# Design review: a nanobody against an Oppiidae ACB domain-containing protein

Target sequence, possibly one domain of the protein: MTTSAEQRFEAAVRVIRALPKSGHYKPTDELRLQFYAYYKQATDGPNTTKKPAFYDLVGKYKWEAWSRLGDTSREEAMEGYVRVFVESLKNMMVAEEDRDVFEPLAPFKEYLPDQSQQEV

Starting nanobody (VHH): EVQLQASGGGLVQAGGSLRLSCAASRSIADIPVLGWYRQAPGKQRELVASISIDRITAYPDSVKGRFAISRDNAENTVYLQMNSLKPEDTAVYYCNTQRVDEPDFWGQGTQVTVSS

Here is the predicted structure of the unmutated complex.
């Protein structure tokens, strides 16, 4: 139905789930919060949930990150998720050691047409 | 990943105090949020104290005013001062990082038993 944005979003989510947990890709907690917030906005829309208990500091950070997206549209949130994911891979590529780490990225290249390359 | 080991538990009478220590396997200076948790038999683990890298603390109402968390980044140690202890505080106490995803390792906790 929809767009290359939705296709790229679903591909990015699939790649992240397929990346090895052995330690070649280690996003920061700040990056994980960005992924969480964009994913929630893309799948559930704007945050209308109650703020978590104040002593749940990580839950509060997650809630605030999602809330900060406000009325960001579903498609815009999908684009945000993909943008943050692609940027994180540039940092990972500096640490690349083996071809086996490269295999999960192969389908991703097919899902990044020229329009994803332009950020001017 | 940092591993955290709690110690300092024991048997104490109601109204008494205990101080728990949590030794880290490596530096905690960069860990954004550390927490103390407890688990009583047959109950789910619950968060009882949190401390941020900026030393902002938070507690649930059940322990507020009685428990105090602190962190000593130079000694790689987190503390929990527990005052005015009640039998309901009886549990195994754990320390761990608070992360966006759940920690994989909890280690051994330290038993706190409060007699009436």

The site on the target combines helical residues (Asp29, Glu30, Arg32, Leu33, Tyr36, Leu57, Val58, Tyr61, Lys62) with loop residues (Lys21, Pro27, Thr28, Phe54, Tyr55). Numbering is sequential along each chain rather than by an antibody scheme, and all changes are in the nanobody. Every structure and outcome here is computed, not measured. The starting design, which has no reliably predicted pose, is the first lead.

Round 1. Asp54→Tyr underperforms the starting design in silico. This CDR2 change trades a negative charge for an aromatic ring, but neither version docks convincingly, so no contacts explain the result.

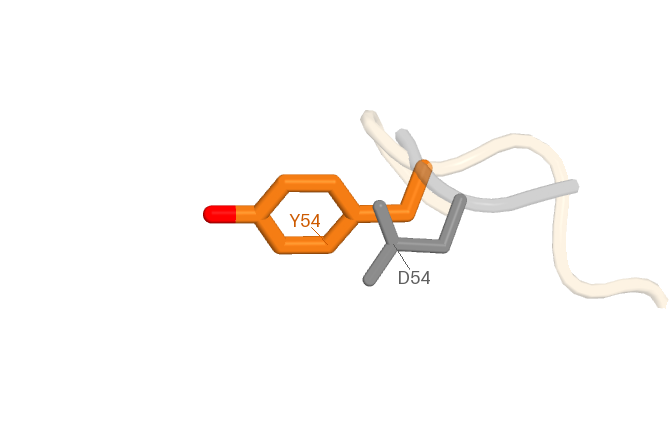
Asp54→Tyr, with no target residue near enough to draw; close-ups show old side chains in gray, new ones in orange and target residues in blue. In every panel, a dashed line is a polar contact in that particular model; the discussion ignores those that don't recur across predictions.

Round 2. Ser50→Asn is predicted to strengthen binding greatly and becomes the current lead. A well-defined pose appears, with this CDR2 asparagine hydrogen-bonding to the backbone of target Tyr55 and resting against target Leu57. The amide probably reaches a backbone partner that the shorter serine cannot.

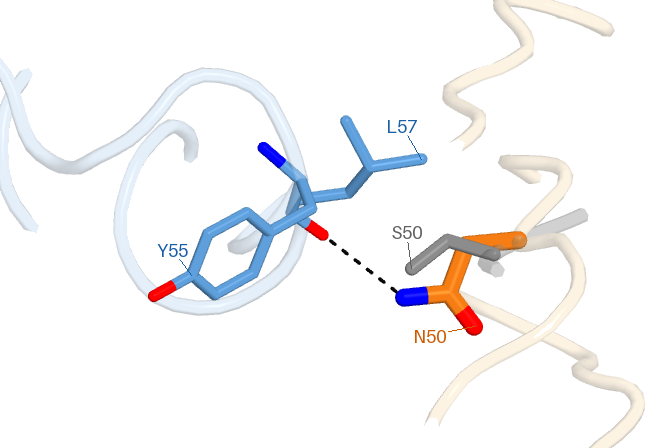
Ser50→Asn beside target Tyr55 and Leu57.

Round 3. Ser52→Val + Val100→Met underperforms the current lead by a wide margin in silico. In the lead, CDR2 Ser52 touches target Tyr61, while CDR3 Val100 sits among target Asp29, Arg32, Leu33 and Lys62, its backbone bonded to Asp29. The variant has no dependable pose, and either larger side chain could be crowding the interface.

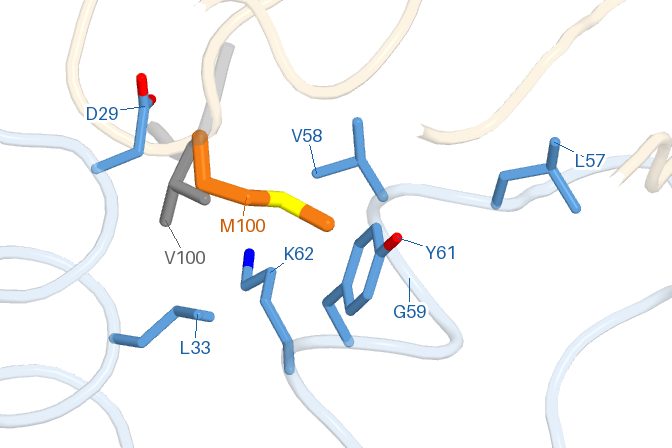
Val100→Met laid onto the earlier design's pose, near target Asp29, Leu33, Tyr61 and Lys62.

Round 4. Pro32→Tyr + Glu102→Leu outperforms the current lead in silico and replaces it. In CDR1, proline touches only target Asp29. Tyrosine also reaches target Glu30, Leu33 and Tyr61, and forms a backbone hydrogen bond to Asp29, plausibly using the NH that proline lacks. In CDR3, Leu102 stays against target Arg32 but gives up glutamate's salt bridge, and Val100 loses touch with target Lys62. Position 32 looks the likelier source of the gain, though it is not isolated.

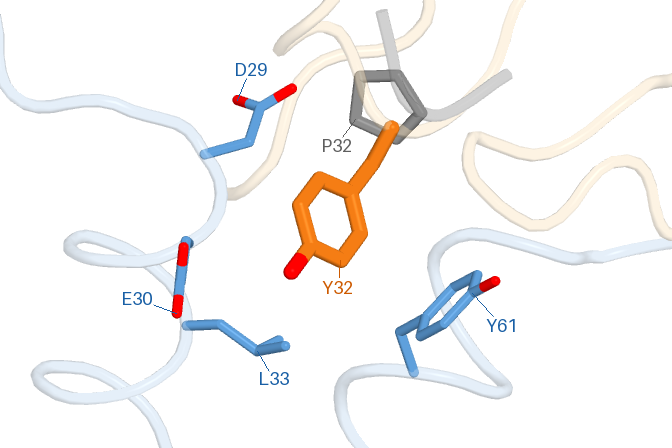
Pro32→Tyr with target Asp29, Glu30, Leu33 and Tyr61.

Round 5. Tyr32→Leu + Leu34→Met + Asp54→Tyr is predicted to strengthen binding, and all three changes carry forward. Leu32 keeps the backbone bond and exchanges target Glu30 for Val58, a good nonpolar match. Tyr54 replaces aspartate's hydrogen bond to target Tyr61 with one to Glu30, and lies against both. Position 34 in CDR1 has no consistent target contact either way. Elsewhere, nanobody Asp30 meets target Thr28 and Val100 regains Lys62. Credit cannot be divided, but the tyrosine of round 1 fits in this docked setting.

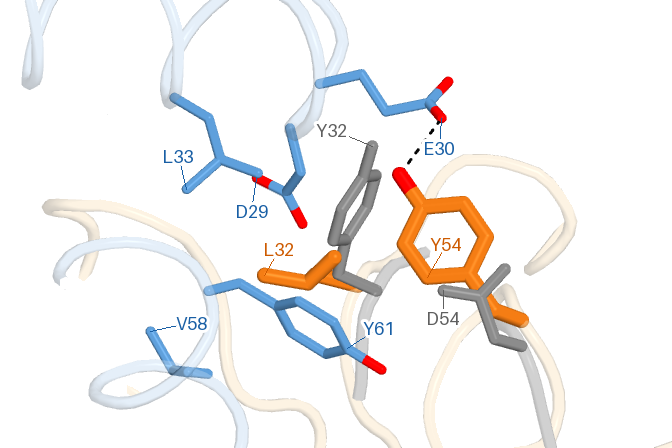
Tyr32→Leu and Asp54→Tyr among target Asp29, Glu30, Leu33, Val58 and Tyr61.

Round 6. Leu32→Asp + Asn50→Leu + Arg99→Tyr is predicted to weaken binding severely. No reliable pose remains. The changes put a negative charge where leucine meets target Asp29 and a nonpolar patch, remove the amide that bonds to target Tyr55, and eliminate the CDR3 arginine's salt bridge to Asp29. Any of these could contribute.

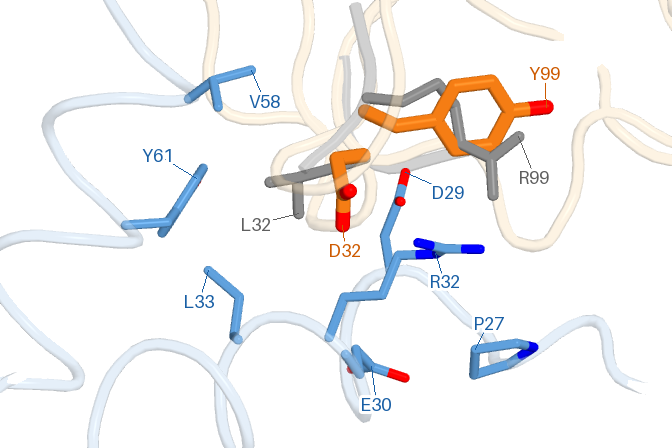
Leu32→Asp and Arg99→Tyr laid onto the earlier design's pose, near target Asp29, Arg32, Leu33 and Val58.

Round 7. With Ser52→Ile + Val100→Leu, the design underperforms heavily in silico. The pose again becomes uncertain. Isoleucine cannot make the hydrogen bond that Ser52 now forms with target Tyr61, and leucine may be too long for the space valine fills. As in round 3, the two effects are inseparable.

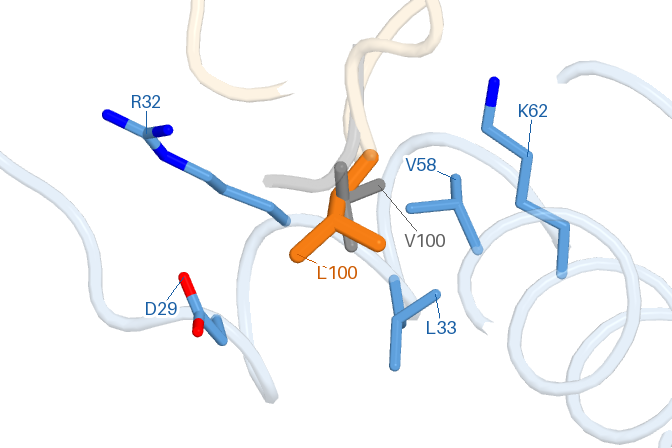
Val100→Leu with target Asp29, Arg32, Leu33, Val58 and Lys62.

Round 8. Asp30→Glu + Ile31→Leu + Arg99→Lys is predicted to weaken binding. The CDR1 contacts hardly move: position 30 still meets target Thr28, and position 31 still grazes target Asp29. Lysine keeps the salt bridge to Asp29 but loses arginine's close fit against it. It also avoids the like charge of target Arg32, so the contacts explain the decline only partly.

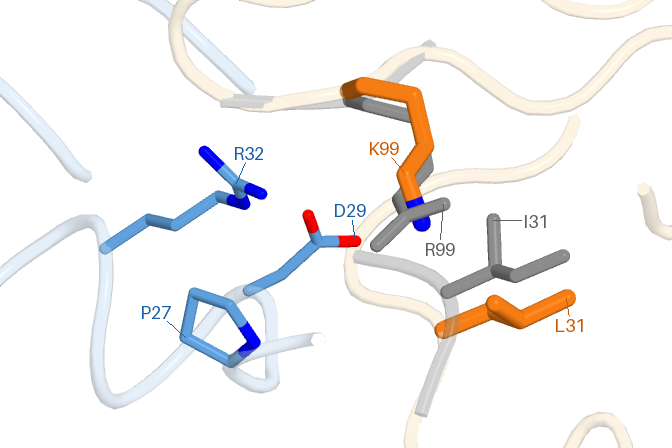
Arg99→Lys and Ile31→Leu near target Pro27, Asp29 and Arg32.

Round 9. In silico, Asp30→Tyr + Leu32→Asn + Val100→Gln underperforms by a large margin. The complex no longer settles into a credible pose. Polar amides replace both nonpolar side chains that meet target Leu33, which seems a likelier cause than the new ring at position 30.

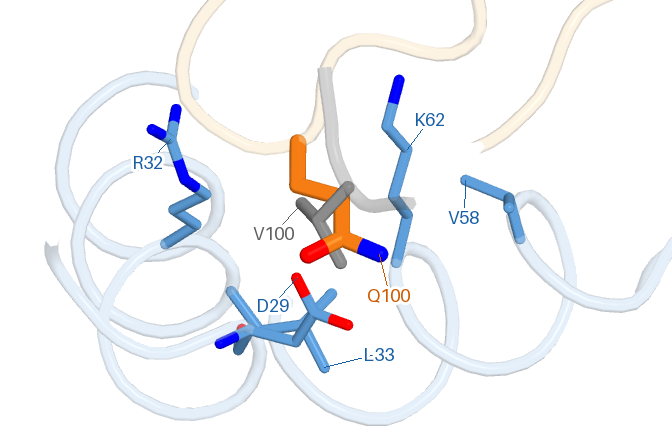
Val100→Gln with target Asp29, Arg32, Leu33, Val58 and Lys62.

Round 10. Ala58→Val + Val100→Lys + Leu102→Tyr is predicted to weaken binding sharply. The pose survives, with CDR2 Val58 adding contact with target Tyr55 and Tyr102 hydrogen-bonding to target Arg32. However, Lys100 loses valine's backbone bond to target Asp29 and its contact with Leu33, lying instead against Tyr36 and the positive Arg32 and Lys62. Nanobody Asp101 also loses its salt bridge to Lys62. The lysine is the main suspect.

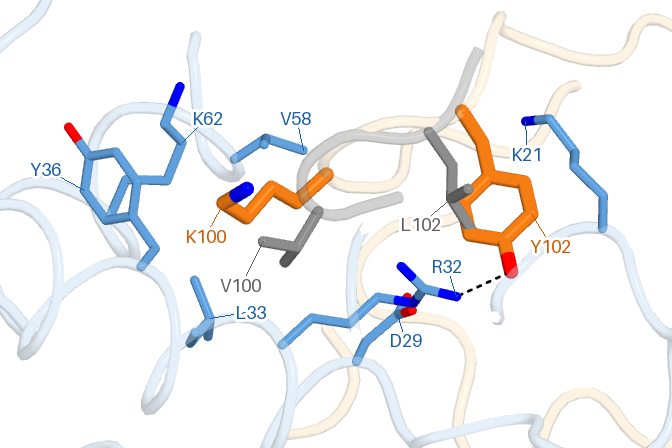
Val100→Lys and Leu102→Tyr near target Asp29, Arg32, Leu33, Tyr36 and Lys62.

Round 11. Tyr59→Glu + Leu102→Ile performs on a par with the current lead in silico and is not kept. CDR2 position 59 only brushes target Phe54 in either form, and isoleucine lies against target Arg32 much as leucine does.

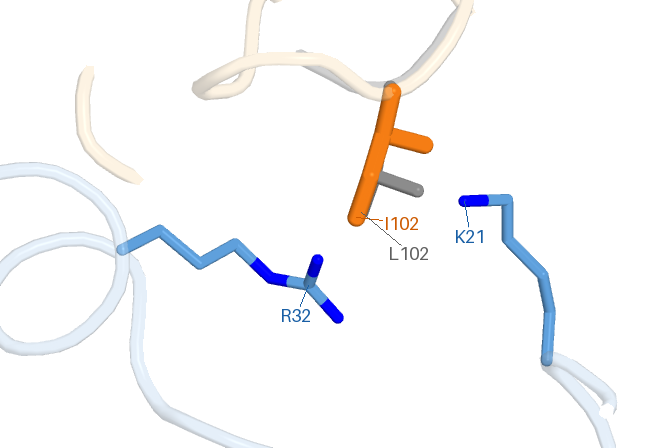
Leu102→Ile beside target Lys21 and Arg32.

Round 12. Ser52→Pro + Arg99→Lys + Asp101→Asn underperforms badly in silico. Its placement on the target is unresolved. Proline removes the hydroxyl that bonds to target Tyr61 and may distort CDR2, while neutral asparagine cannot form a salt bridge with target Lys62. Lys99 is compatible with a pose in round 8, which casts more suspicion on the other two changes.

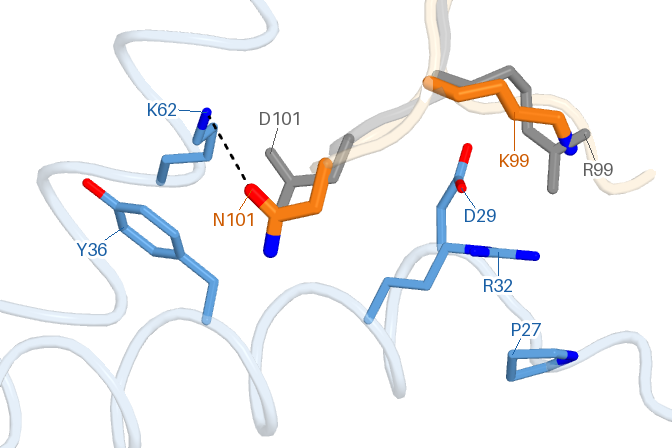
Asp101→Asn and Arg99→Lys near target Asp29, Arg32 and Lys62.

Round 13. Tyr59→Ala + Arg99→Ser leaves predicted binding about level, and the current lead stands. Position 59 remains marginal to target Phe54. Serine swaps the salt bridge to target Asp29 for a hydrogen bond and removes the charge near target Arg32, suggesting that position 99 need not be positive.

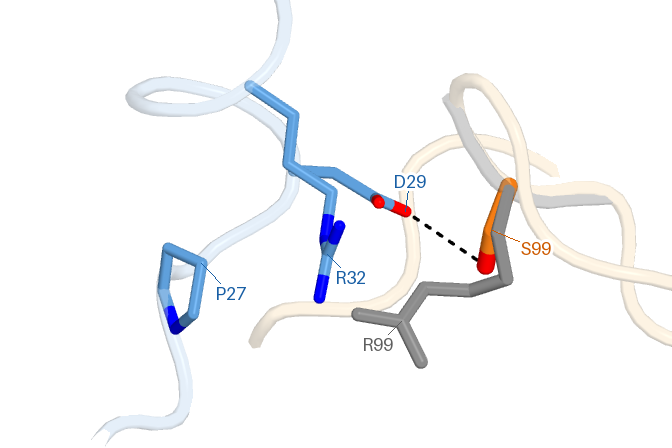
Arg99→Ser with target Pro27, Asp29 and Arg32.

Round 14. Tyr54→Trp roughly matches the current lead in silico and is not adopted. Tryptophan covers target Glu30 and Tyr61 without tyrosine's hydrogen bond to Glu30. The bond may be dispensable, or the larger ring may compensate.

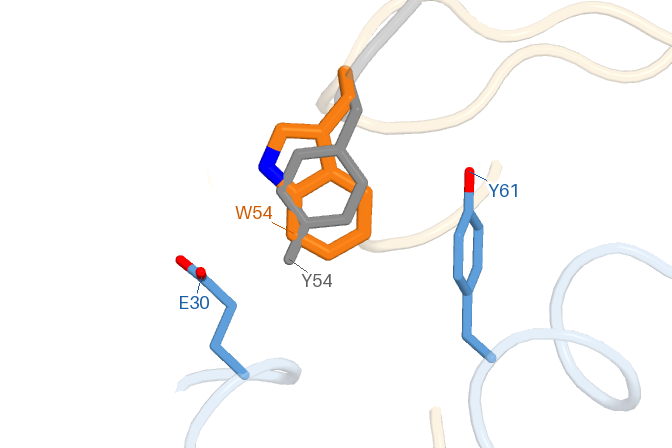
Tyr54→Trp beside target Glu30 and Tyr61.

Round 15. Ile31→Val + Ile56→Val makes little difference to predicted binding, so the isoleucines stay. Position 31 still skims target Asp29, while CDR2 position 56 skims target Leu57 and Tyr61, and now Lys60. Trimming such peripheral side chains apparently costs little.

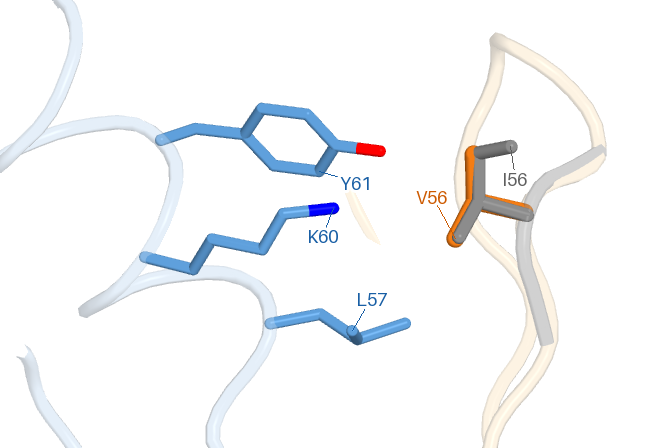
Ile56→Val near target Leu57, Lys60 and Tyr61.

Round 16. For Ala58→Tyr, predicted binding is essentially unchanged, and alanine is retained. The ring keeps contact with target Phe54 and trades Leu57 for Tyr55, while nanobody Asp30 gains a backbone-to-backbone hydrogen bond with target Asp29. There seems to be room for bulk here, but no net reward.

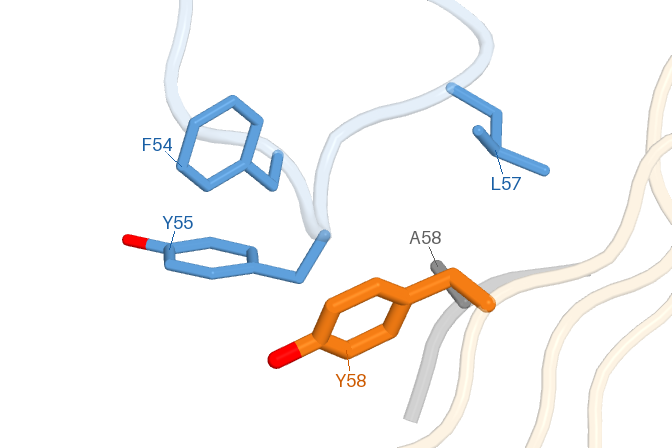
Ala58→Tyr with target Phe54, Tyr55 and Leu57.

Round 17. Arg99→Ala underperforms the current lead in silico. The salt bridge disappears, and the methyl group scarcely reaches target Asp29 and Val58. Set beside serine in round 13, this suggests that a polar link to Asp29 is useful, although round 8 shows that one does not guarantee an equal result.

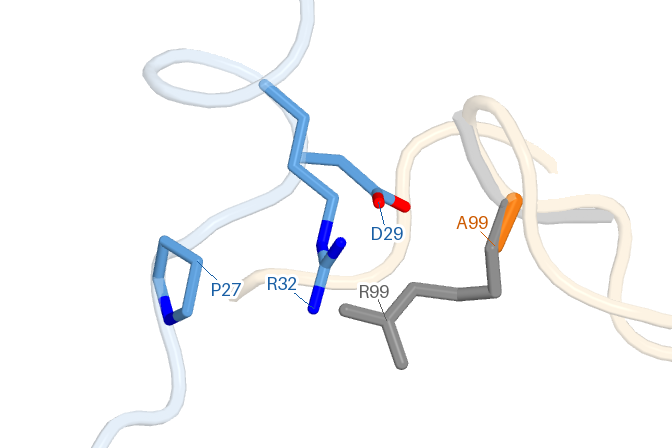
Arg99→Ala with target Pro27, Asp29 and Arg32.

Round 18. Asp30→Asn + Leu32→Phe + Asp101→Ser is predicted to weaken binding. Asn30 leaves target Thr28 and only grazes Asp29. Phe32 keeps the backbone bond but misses target Val58, and Ser101 gives up the salt bridge to target Lys62. The cost may be spread across these losses.

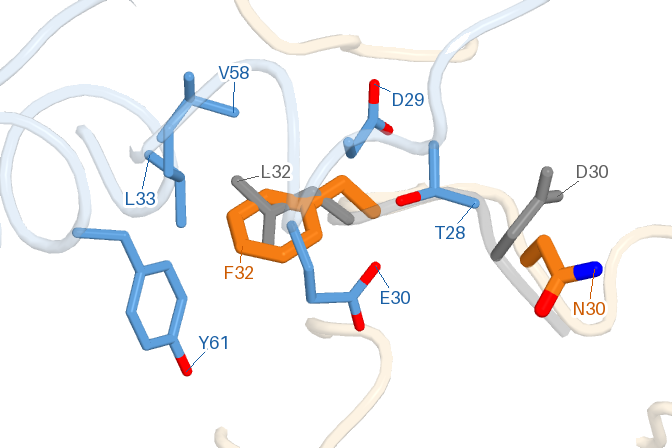
Leu32→Phe and Asp30→Asn near target Thr28, Asp29, Leu33, Val58 and Tyr61.

Round 19. Leu32→Phe + Leu102→Arg underperforms in silico. Phenylalanine again misses target Val58, and Arg102 brings a positive charge against target Lys21 and Arg32. Nanobody Asp30 loses target Thr28 and Val100 loses Lys62, though Arg99 no longer sits close to Arg32. Repulsion and a poorer fit are both plausible causes.

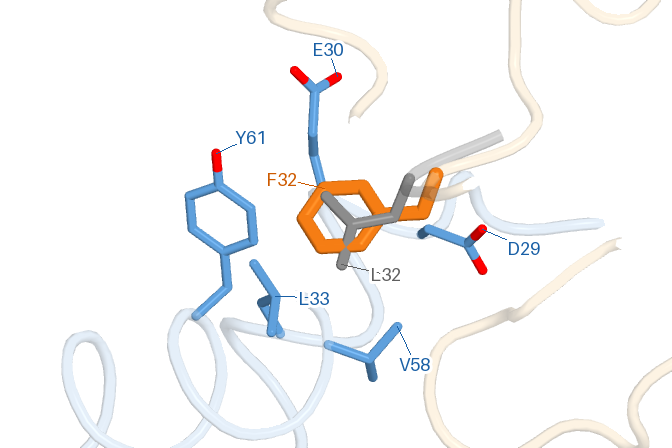
Leu32→Phe with target Asp29, Glu30, Leu33, Val58 and Tyr61.

The best design is the lead from round 5, which has a confidently modelled interface and far outperforms the start in silico. Its net changes are Pro32→Leu + Leu34→Met + Ser50→Asn + Asp54→Tyr + Glu102→Leu.

Final sequence: EVQLQASGGGLVQAGGSLRLSCAASRSIADILVMGWYRQAPGKQRELVANISIYRITAYPDSVKGRFAISRDNAENTVYLQMNSLKPEDTAVYYCNTQRVDLPDFWGQGTQVTVSS

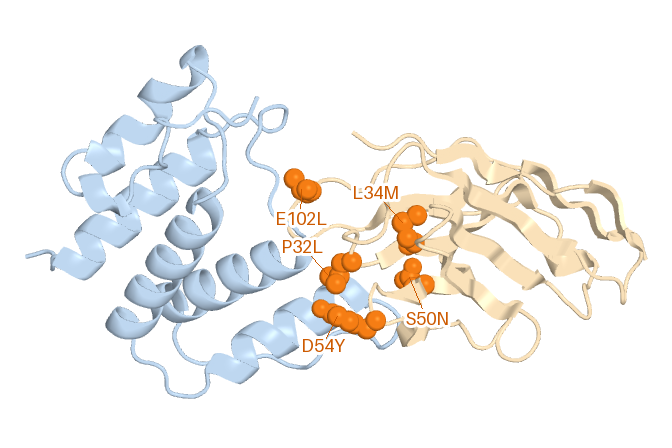
The final complex, with the target in pale blue, the nanobody in pale orange and side chains that differ from the start as orange spheres.

Against this target, the predictions favor Asn50 to bond with the backbone of target Tyr55, the only gain traced to a single change. They favor compact nonpolar side chains, Leu32 and Val100, against target Leu33, each with a backbone bond to target Asp29. Around these, they favor the small hydroxyl of Ser52 and a tyrosine or tryptophan at 54 against target Tyr61, arginine or serine at 99 for target Asp29, Asp101 for target Lys62, and leucine or isoleucine at 102 against target Arg32. Nanobody Val33 rests on target Leu57 and Val58, and framework Leu47 on target Tyr55, but neither is varied. Positions 31, 56, 58 and 59 appear tolerant.

The predictions disfavor alanine at 99. They also disfavor aspartate, asparagine or phenylalanine at 32, nonpolar replacements at 52, longer side chains at 100, loss of the charge at 101, and positive charge at 100 or 102. Apart from the alanine, these warnings all come from combined changes, so each is an inference.